The binder covers a surface of strands and loops on a nuclear transport factor 2 family protein from Actinomycetes, where a hydrophobic patch lies beside several acidic side chains. It is a helical minibinder of 78 residues.

Target sequence: MTDTFTEYAPGMLPAPVLAYLDARDASRYSDATALFAADAVVFDDGKTYEGGDAIDAWIRESSTEYTYTSTRIGQELVDDDHAVVLVRLDGDFPGGTVTLRYGFELRDGRIDRLAITV

Starting binder: SRRYSAAEERALRELERIARRIARRSPGLSLEEIAEIARERFREEARRDPELEAVYARWSKDGQGFKFLLAMAVSVLQ

In silico complex, binder last:
Amino acid sequence: MTDTFTEYAPGMLPAPVLAYLDARDASRYSDATALFAADAVVFDDGKTYEGGDAIDAWIRESSTEYTYTSTRIGQELVDDDHAVVLVRLDGDFPGGTVTLRYGFELRDGRIDRLAITV
Amino acid sequence: SRRYSAAEERALRELERIARRIARRSPGLSLEEIAEIARERFREEARRDPELEAVYARWSKDGQGFKFLLAMAVSVLQ
Repeated sequence: MTDTFTEYAPGMLPAPVLAYLDARDASRYSDATALFAADAVVFDDGKTYEGGDAIDAWIRESSTEYTYTSTRIGQELVDDDHAVVLVRLDGDFPGGTVTLRYGFELRDGRIDRLAITV
Repeated sequence: SRRYSAAEERALRELERIARRIARRSPGLSLEEIAEIARERFREEARRDPELEAVYARWSKDGQGFKFLLAMAVSVLQ
């Protein structure tokens, strides 16, 4: 597979995507949850989280599992409602550094789906 | 900078071996697709291997940390 990411530029992201990433970086959990549609779906680490309650729990659990910093290193804008962000994590997990793909799908200005994959 | 235990090194080697086999058998798959298939096959193997199961449990605490091990294991394909 060939990636078509460009170097990260904060002005290129759809507003809800940027707001979500900023809220997660600032540990503003309720703000992050509020950016999802009521029936949104998150896929992370082989698991699916459906709806606002499950997503809120996922945000709070995923923020406390490891100590790490996040750096947005690239993005691919598929269209106005689909963006992929490359995020490098540096932290106390084995290997110390990984790059993950954050695939966002939007509807009516809210996040309808977020998939975090390798 | 952290040193892996012998069990963790074994688990990484097993994941790498699984990922390489998938890549050889299915050259059109993306790294993302290879990683997800490798996760499933590792889970199956771990059910029959207490050492691998213990590594999986430690790294999947609350089910959210295995992706870091998996990402490192598939990096050998790049």

Every structure and verdict here comes from computation, with no assay behind it. Each variant is compared with the working design, meaning the best one so far. Residues belong to the binder unless marked as the target's.

## Variant 1: F68W

With F68W, predicted affinity decreases. F68, on helix 4, rests against target Y66, L89, F93 and V98, while the tryptophan version cannot be placed reliably. The larger ring may fit this hydrophobic patch poorly.

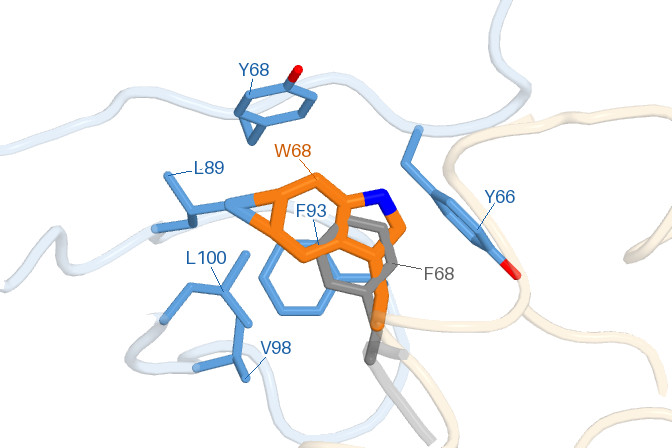
F68W near target Y66, L89, F93 and V98, with the old side chain gray, the new one orange and target residues blue. The close-ups each come from a single predicted structure, whose polar contacts are dashed; the text goes by what most predictions agree on, which may be fewer bonds.

## Variant 2: R39K

R39K is predicted to bind worse. From helix 2, R39 forms a salt bridge with target D45, hydrogen-bonds to its backbone and lies against target G46. Lysine keeps the charge but yields no dependable complex, suggesting that arginine's reach or multiple hydrogen-bond donors matter.

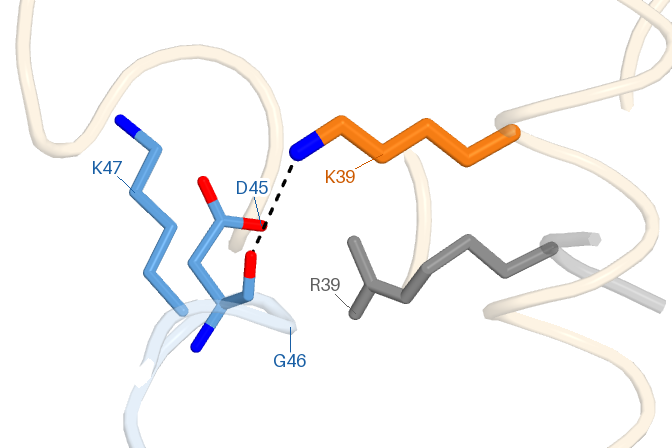
R39K beside target D45, G46 and K47.

## Variant 3: E32S

E32S is expected to enhance affinity. On helix 2, E32 touches and hydrogen-bonds to target T117. Serine bonds to the backbone of target V118 instead, and E36 gains contact with target F43. The shorter side chain may let the helix settle more snugly. S32 enters the working design.

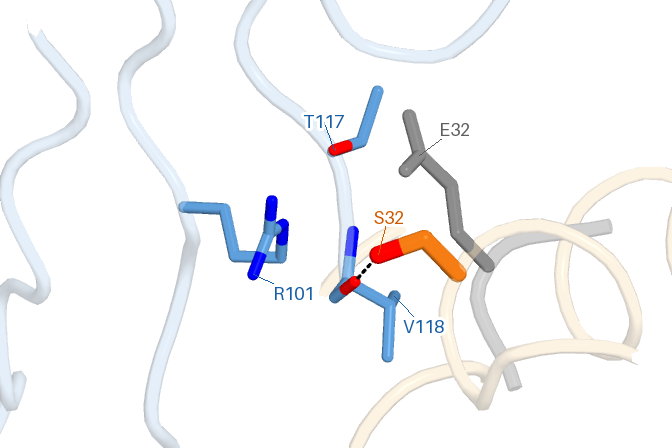
E32S with target R101, T117 and V118.

## Variant 4: A71Y

A71Y makes a far poorer predicted binder. The methyl group of A71, on helix 4, meets target V98 and V118. With tyrosine, no convincing arrangement emerges, probably because there is no room for a ring.

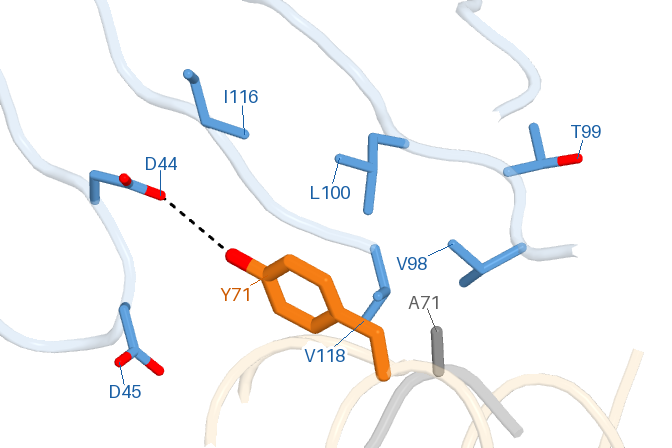
A71Y among target V98, L100, I116 and V118.

## Variant 5: Q64E

Predicted affinity decreases sharply with Q64E. In the working design, the loop residue Q64 hydrogen-bonds to target E61. Glutamate leaves the binder's placement uncertain. It removes a hydrogen-bond donor and brings negative charge toward an acidic surface, so repulsion is a plausible cause.

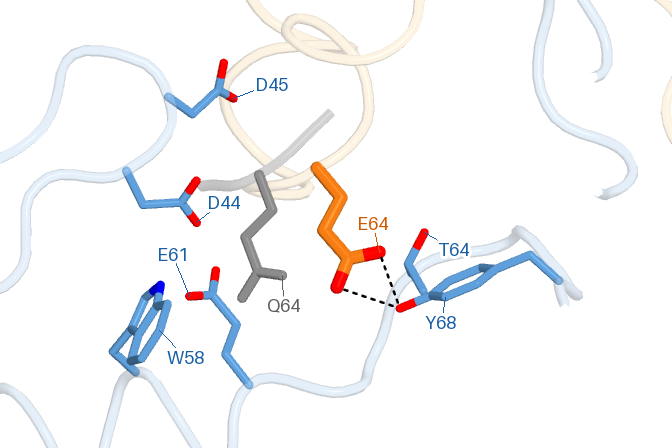
Q64E near target D44, D45, W58 and E61.

## Variant 6: Q64N

Q64N is predicted to bind better. The bond to target E61 gives way to hydrogen bonds with target D44, K47 and Y49, along with packing against target D44 and D45. A neutral amide one carbon shorter apparently suits this polar cluster. N64 is carried forward with S32.

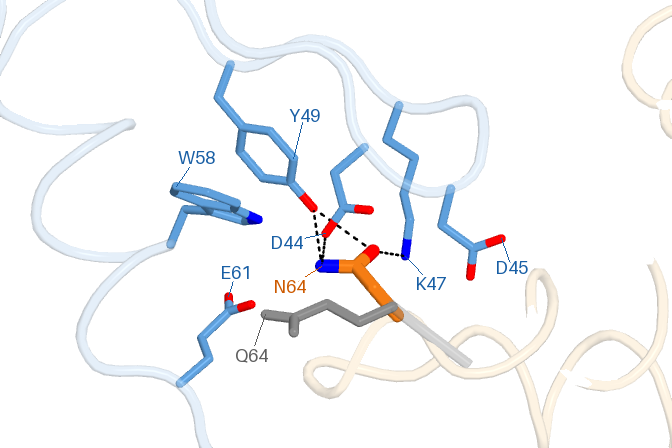
Q64N with target D44, D45, K47, Y49 and E61.

## Variant 7: A57D

A57D leaves predicted affinity about the same. Neither residue makes lasting contact with the target from this spot on helix 3, which likely explains the tolerance. N64 picks up a hydrogen bond to target E61 without evident benefit, and A57 stays.

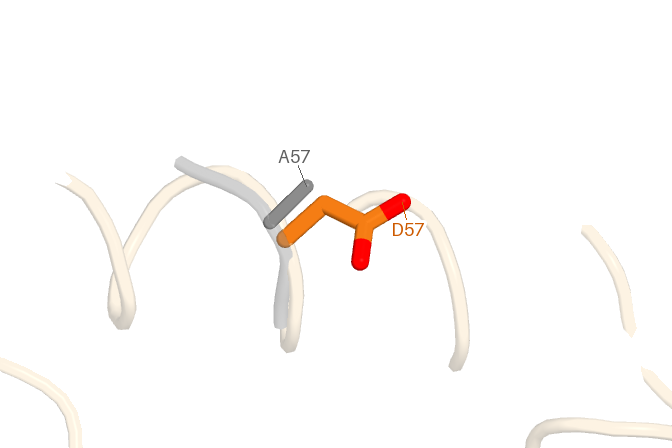
A57D, with no target residue near enough to draw.

## Variant 8: R39K

R39K, now alongside S32 and N64, is expected to reduce affinity greatly. Arginine still holds target D45 by both side chain and backbone, and lysine again gives no trustworthy complex. The improvements elsewhere do not seem to make that grip dispensable.

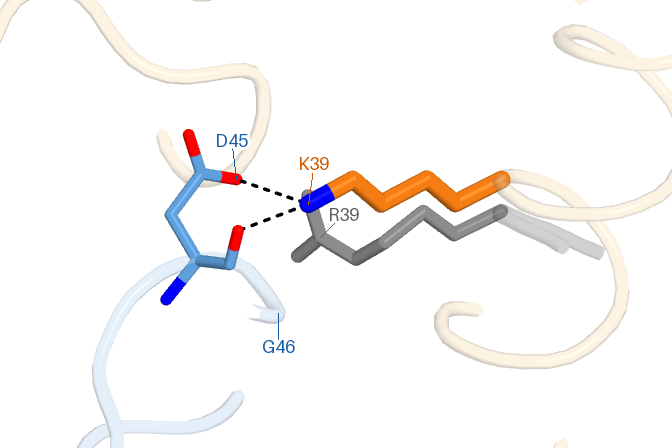
R39K next to target D45 and G46.

## Variant 9: R39A

R39A is predicted to bind much worse, and its position on the target is unresolved. Alanine can supply neither the salt bridge nor the side-chain hydrogen bond to target D45, which supports reading R39 as an anchor.

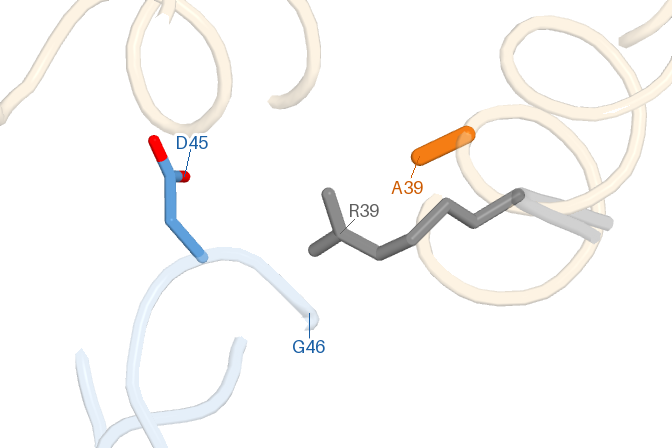
R39A beside target D45 and G46.

## Variant 10: K67S

K67S brings a large decrease in predicted affinity. K67, on helix 4, pairs with target D44, lies against target D45 and L100, and bonds through its backbone to target D45. The serine variant has no reliable binding mode. It could in principle keep the backbone bond, so the lost charge and length are the likelier causes.

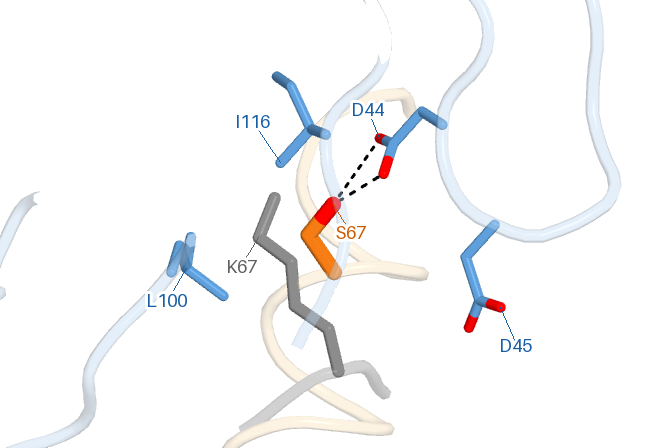
K67S with target D44, D45, L100 and I116.

## Variant 11: A71E

A71E is a much poorer predicted binder. Alanine sits against target V98 and V118, whereas glutamate produces no credible complex. Both its bulk and the cost of burying a charge between valines could contribute.

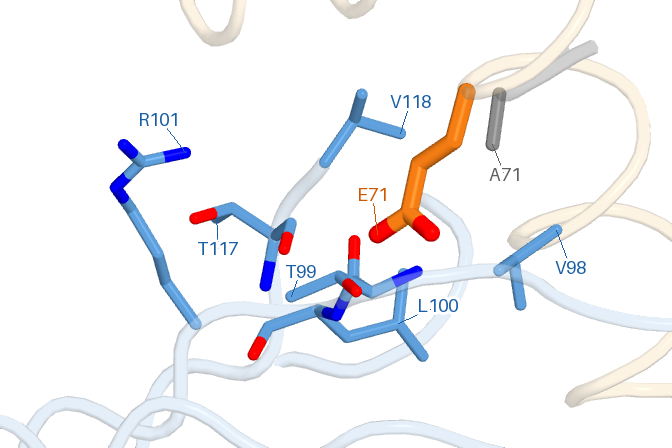
A71E overlaid on the earlier design's pose, near target V98, L100 and V118.

## Variant 12: F68L

F68L is expected to reduce affinity substantially. Leucine keeps contact with target L89 and F93 but trades target V98 for target Y68. N64 loses its packing against target D44 and D45 and its bond to target K47, although R2 gains contacts with target E65 and Y66. Since tryptophan also fares worse, this patch seems to prefer phenylalanine's particular size and shape.

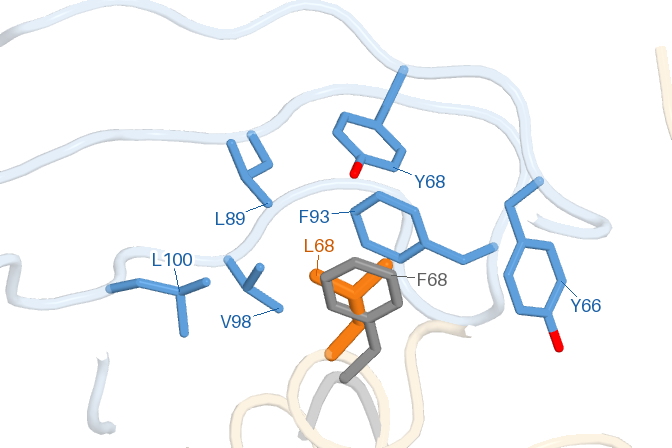
F68L among target Y68, L89, F93 and V98.

## Variant 13: W59L

With W59L, predicted affinity increases greatly. W59, on helix 3, leans on target P94, while leucine only grazes target D45 and Y66. Meanwhile R2 gains packing against target Y66, plus a salt bridge and a backbone-to-backbone hydrogen bond with target D92.

Leucine's own contacts do not explain the gain. Removing the bulky ring may let the binder's N-terminus lie closer to the target. L59 joins the working design.

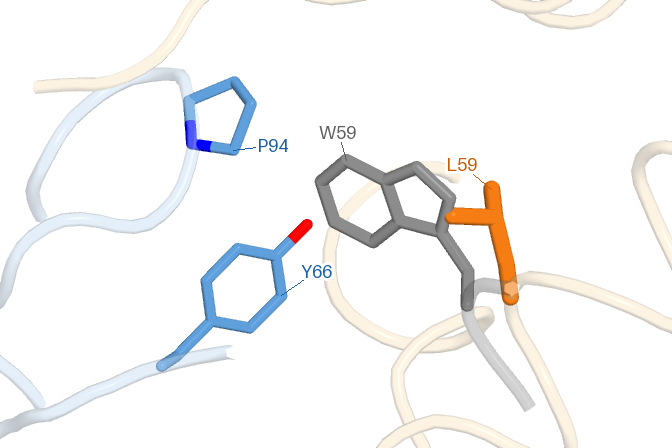
W59L near target Y66 and P94.

## Variant 14: G65N

G65N is predicted to bind about as well as the working design. At the start of helix 4, asparagine preserves glycine's backbone bond to target D45, adds a hydrogen bond to target S63 and touches target Y66.

Elsewhere, Y4 meets target F93 and E8 bonds to target Y66, but E8 also nears the like-charged target E65, and R2 loses contacts with target Y66 and D92. These changes may cancel out. G65 is retained.

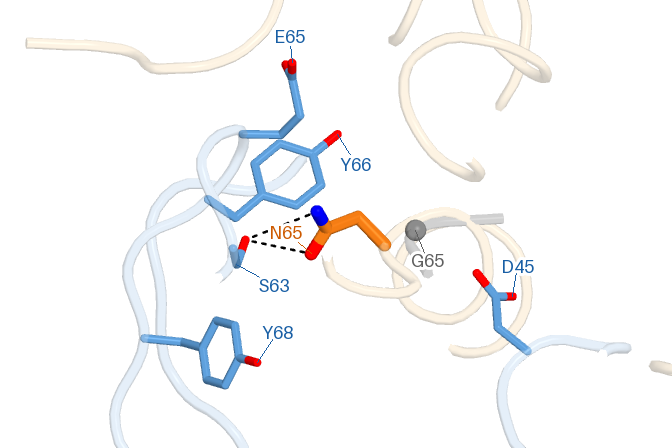
G65N with target D45, S63, E65 and Y66.

## Variant 15: R39D

R39D gives a far poorer predicted binder. Arginine's hold on target D45 disappears, and aspartate merely brushes target G46. The binder shifts: K67 forms a salt bridge with target D45, while E36 leaves target F43 and S60 loses its backbone bond to target K47. Charge repulsion may contribute, though lysine and alanine suggest that losing arginine is costly enough.

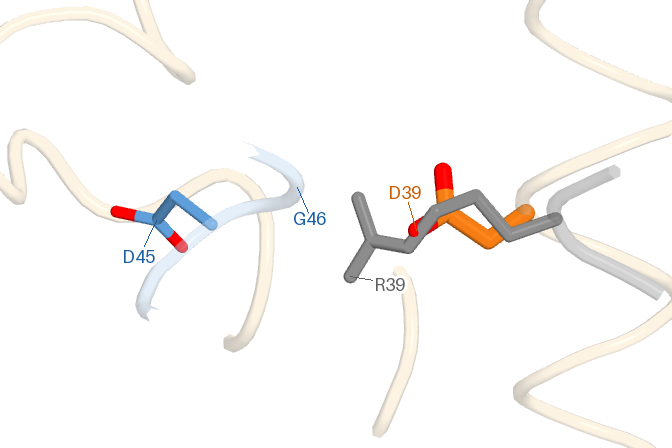
R39D alongside target D45 and G46.

## Variant 16: A71I

Predicted affinity decreases steeply with A71I. Alanine now touches only target V118, and isoleucine also reaches target V98 and L100. However, the binder moves, and despite new contacts from Y4, E8 and L59, R2 loses contacts with target Y66 and D92. Together with tyrosine and glutamate, this points to a size limit that applies even to hydrophobic replacements.

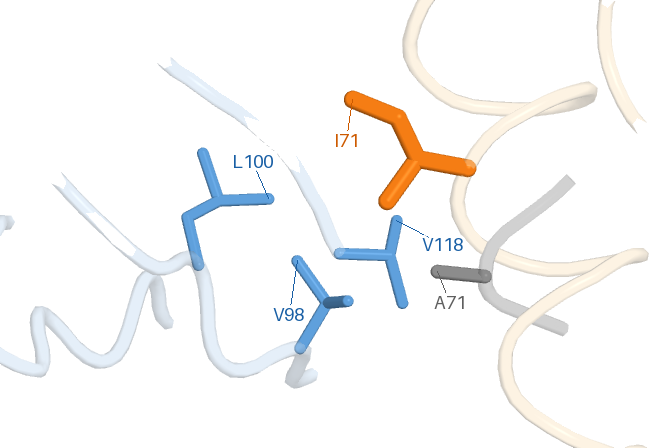
A71I with target V98, L100 and V118.

## Variant 17: R2E

R2E leaves predicted affinity essentially unchanged. In the N-terminal loop, R2 forms salt bridges and hydrogen bonds with target E65 and D92 and touches target Y66. Glutamate instead rests against target D92 and P94, bringing two negative charges together. The contacts do not explain this tolerance, and it cautions against crediting R2's salt bridges for the effect of W59L. R2 stays.

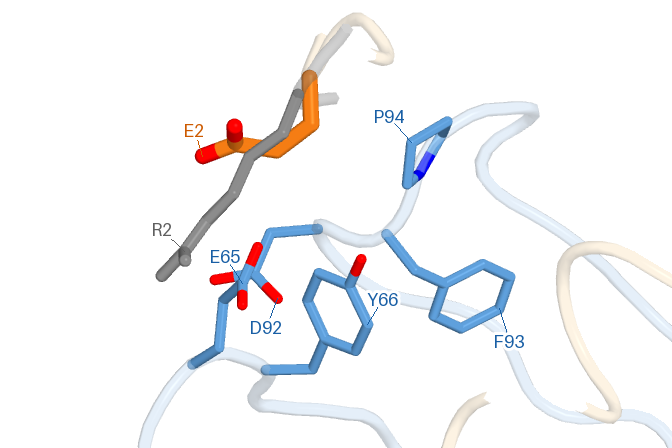
R2E near target E65, Y66, D92 and P94.

## The resulting design

The best design combines E32S, Q64N and W59L, and is predicted to bind far better than the starting binder, with a confidently modelled interface.

Final sequence: SRRYSAAEERALRELERIARRIARRSPGLSLSEIAEIARERFREEARRDPELEAVYARLSKDGNGFKFLLAMAVSVLQ

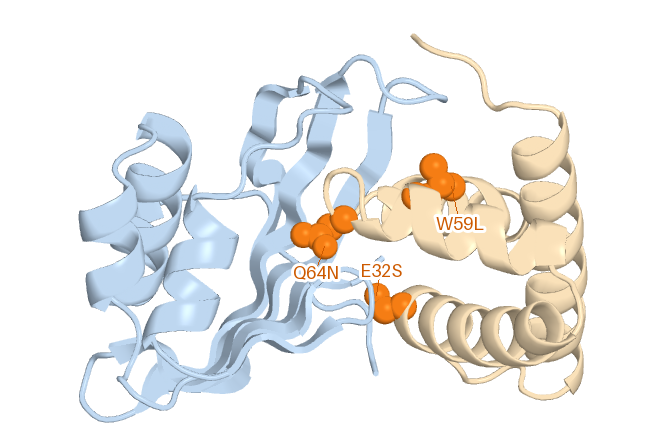
The whole final complex, with the target pale blue, the binder pale orange and the side chains changed by E32S, W59L and Q64N as orange spheres.

## What the predictions favor

Around target D44 and D45, the predictions favor arginine at binder position 39, lysine at 67 and a short neutral amide at 64, supported by backbone hydrogen bonds from positions 65 to 67. On the hydrophobic patch, they favor phenylalanine at 68 against target L89, F93 and V98, and a small alanine at 71 against target V118. Smaller residues also do better at 32, where serine bonds to the target backbone, and at 59, where leucine outperforms tryptophan.

Positions 2, 57 and 65 tolerate the one replacement tried at each. The changes to avoid are replacing R39, even with lysine, trimming K67 to serine, putting an acid at 64, swapping F68 for a larger or smaller hydrophobe, and adding bulk at 71, even when that creates more contacts.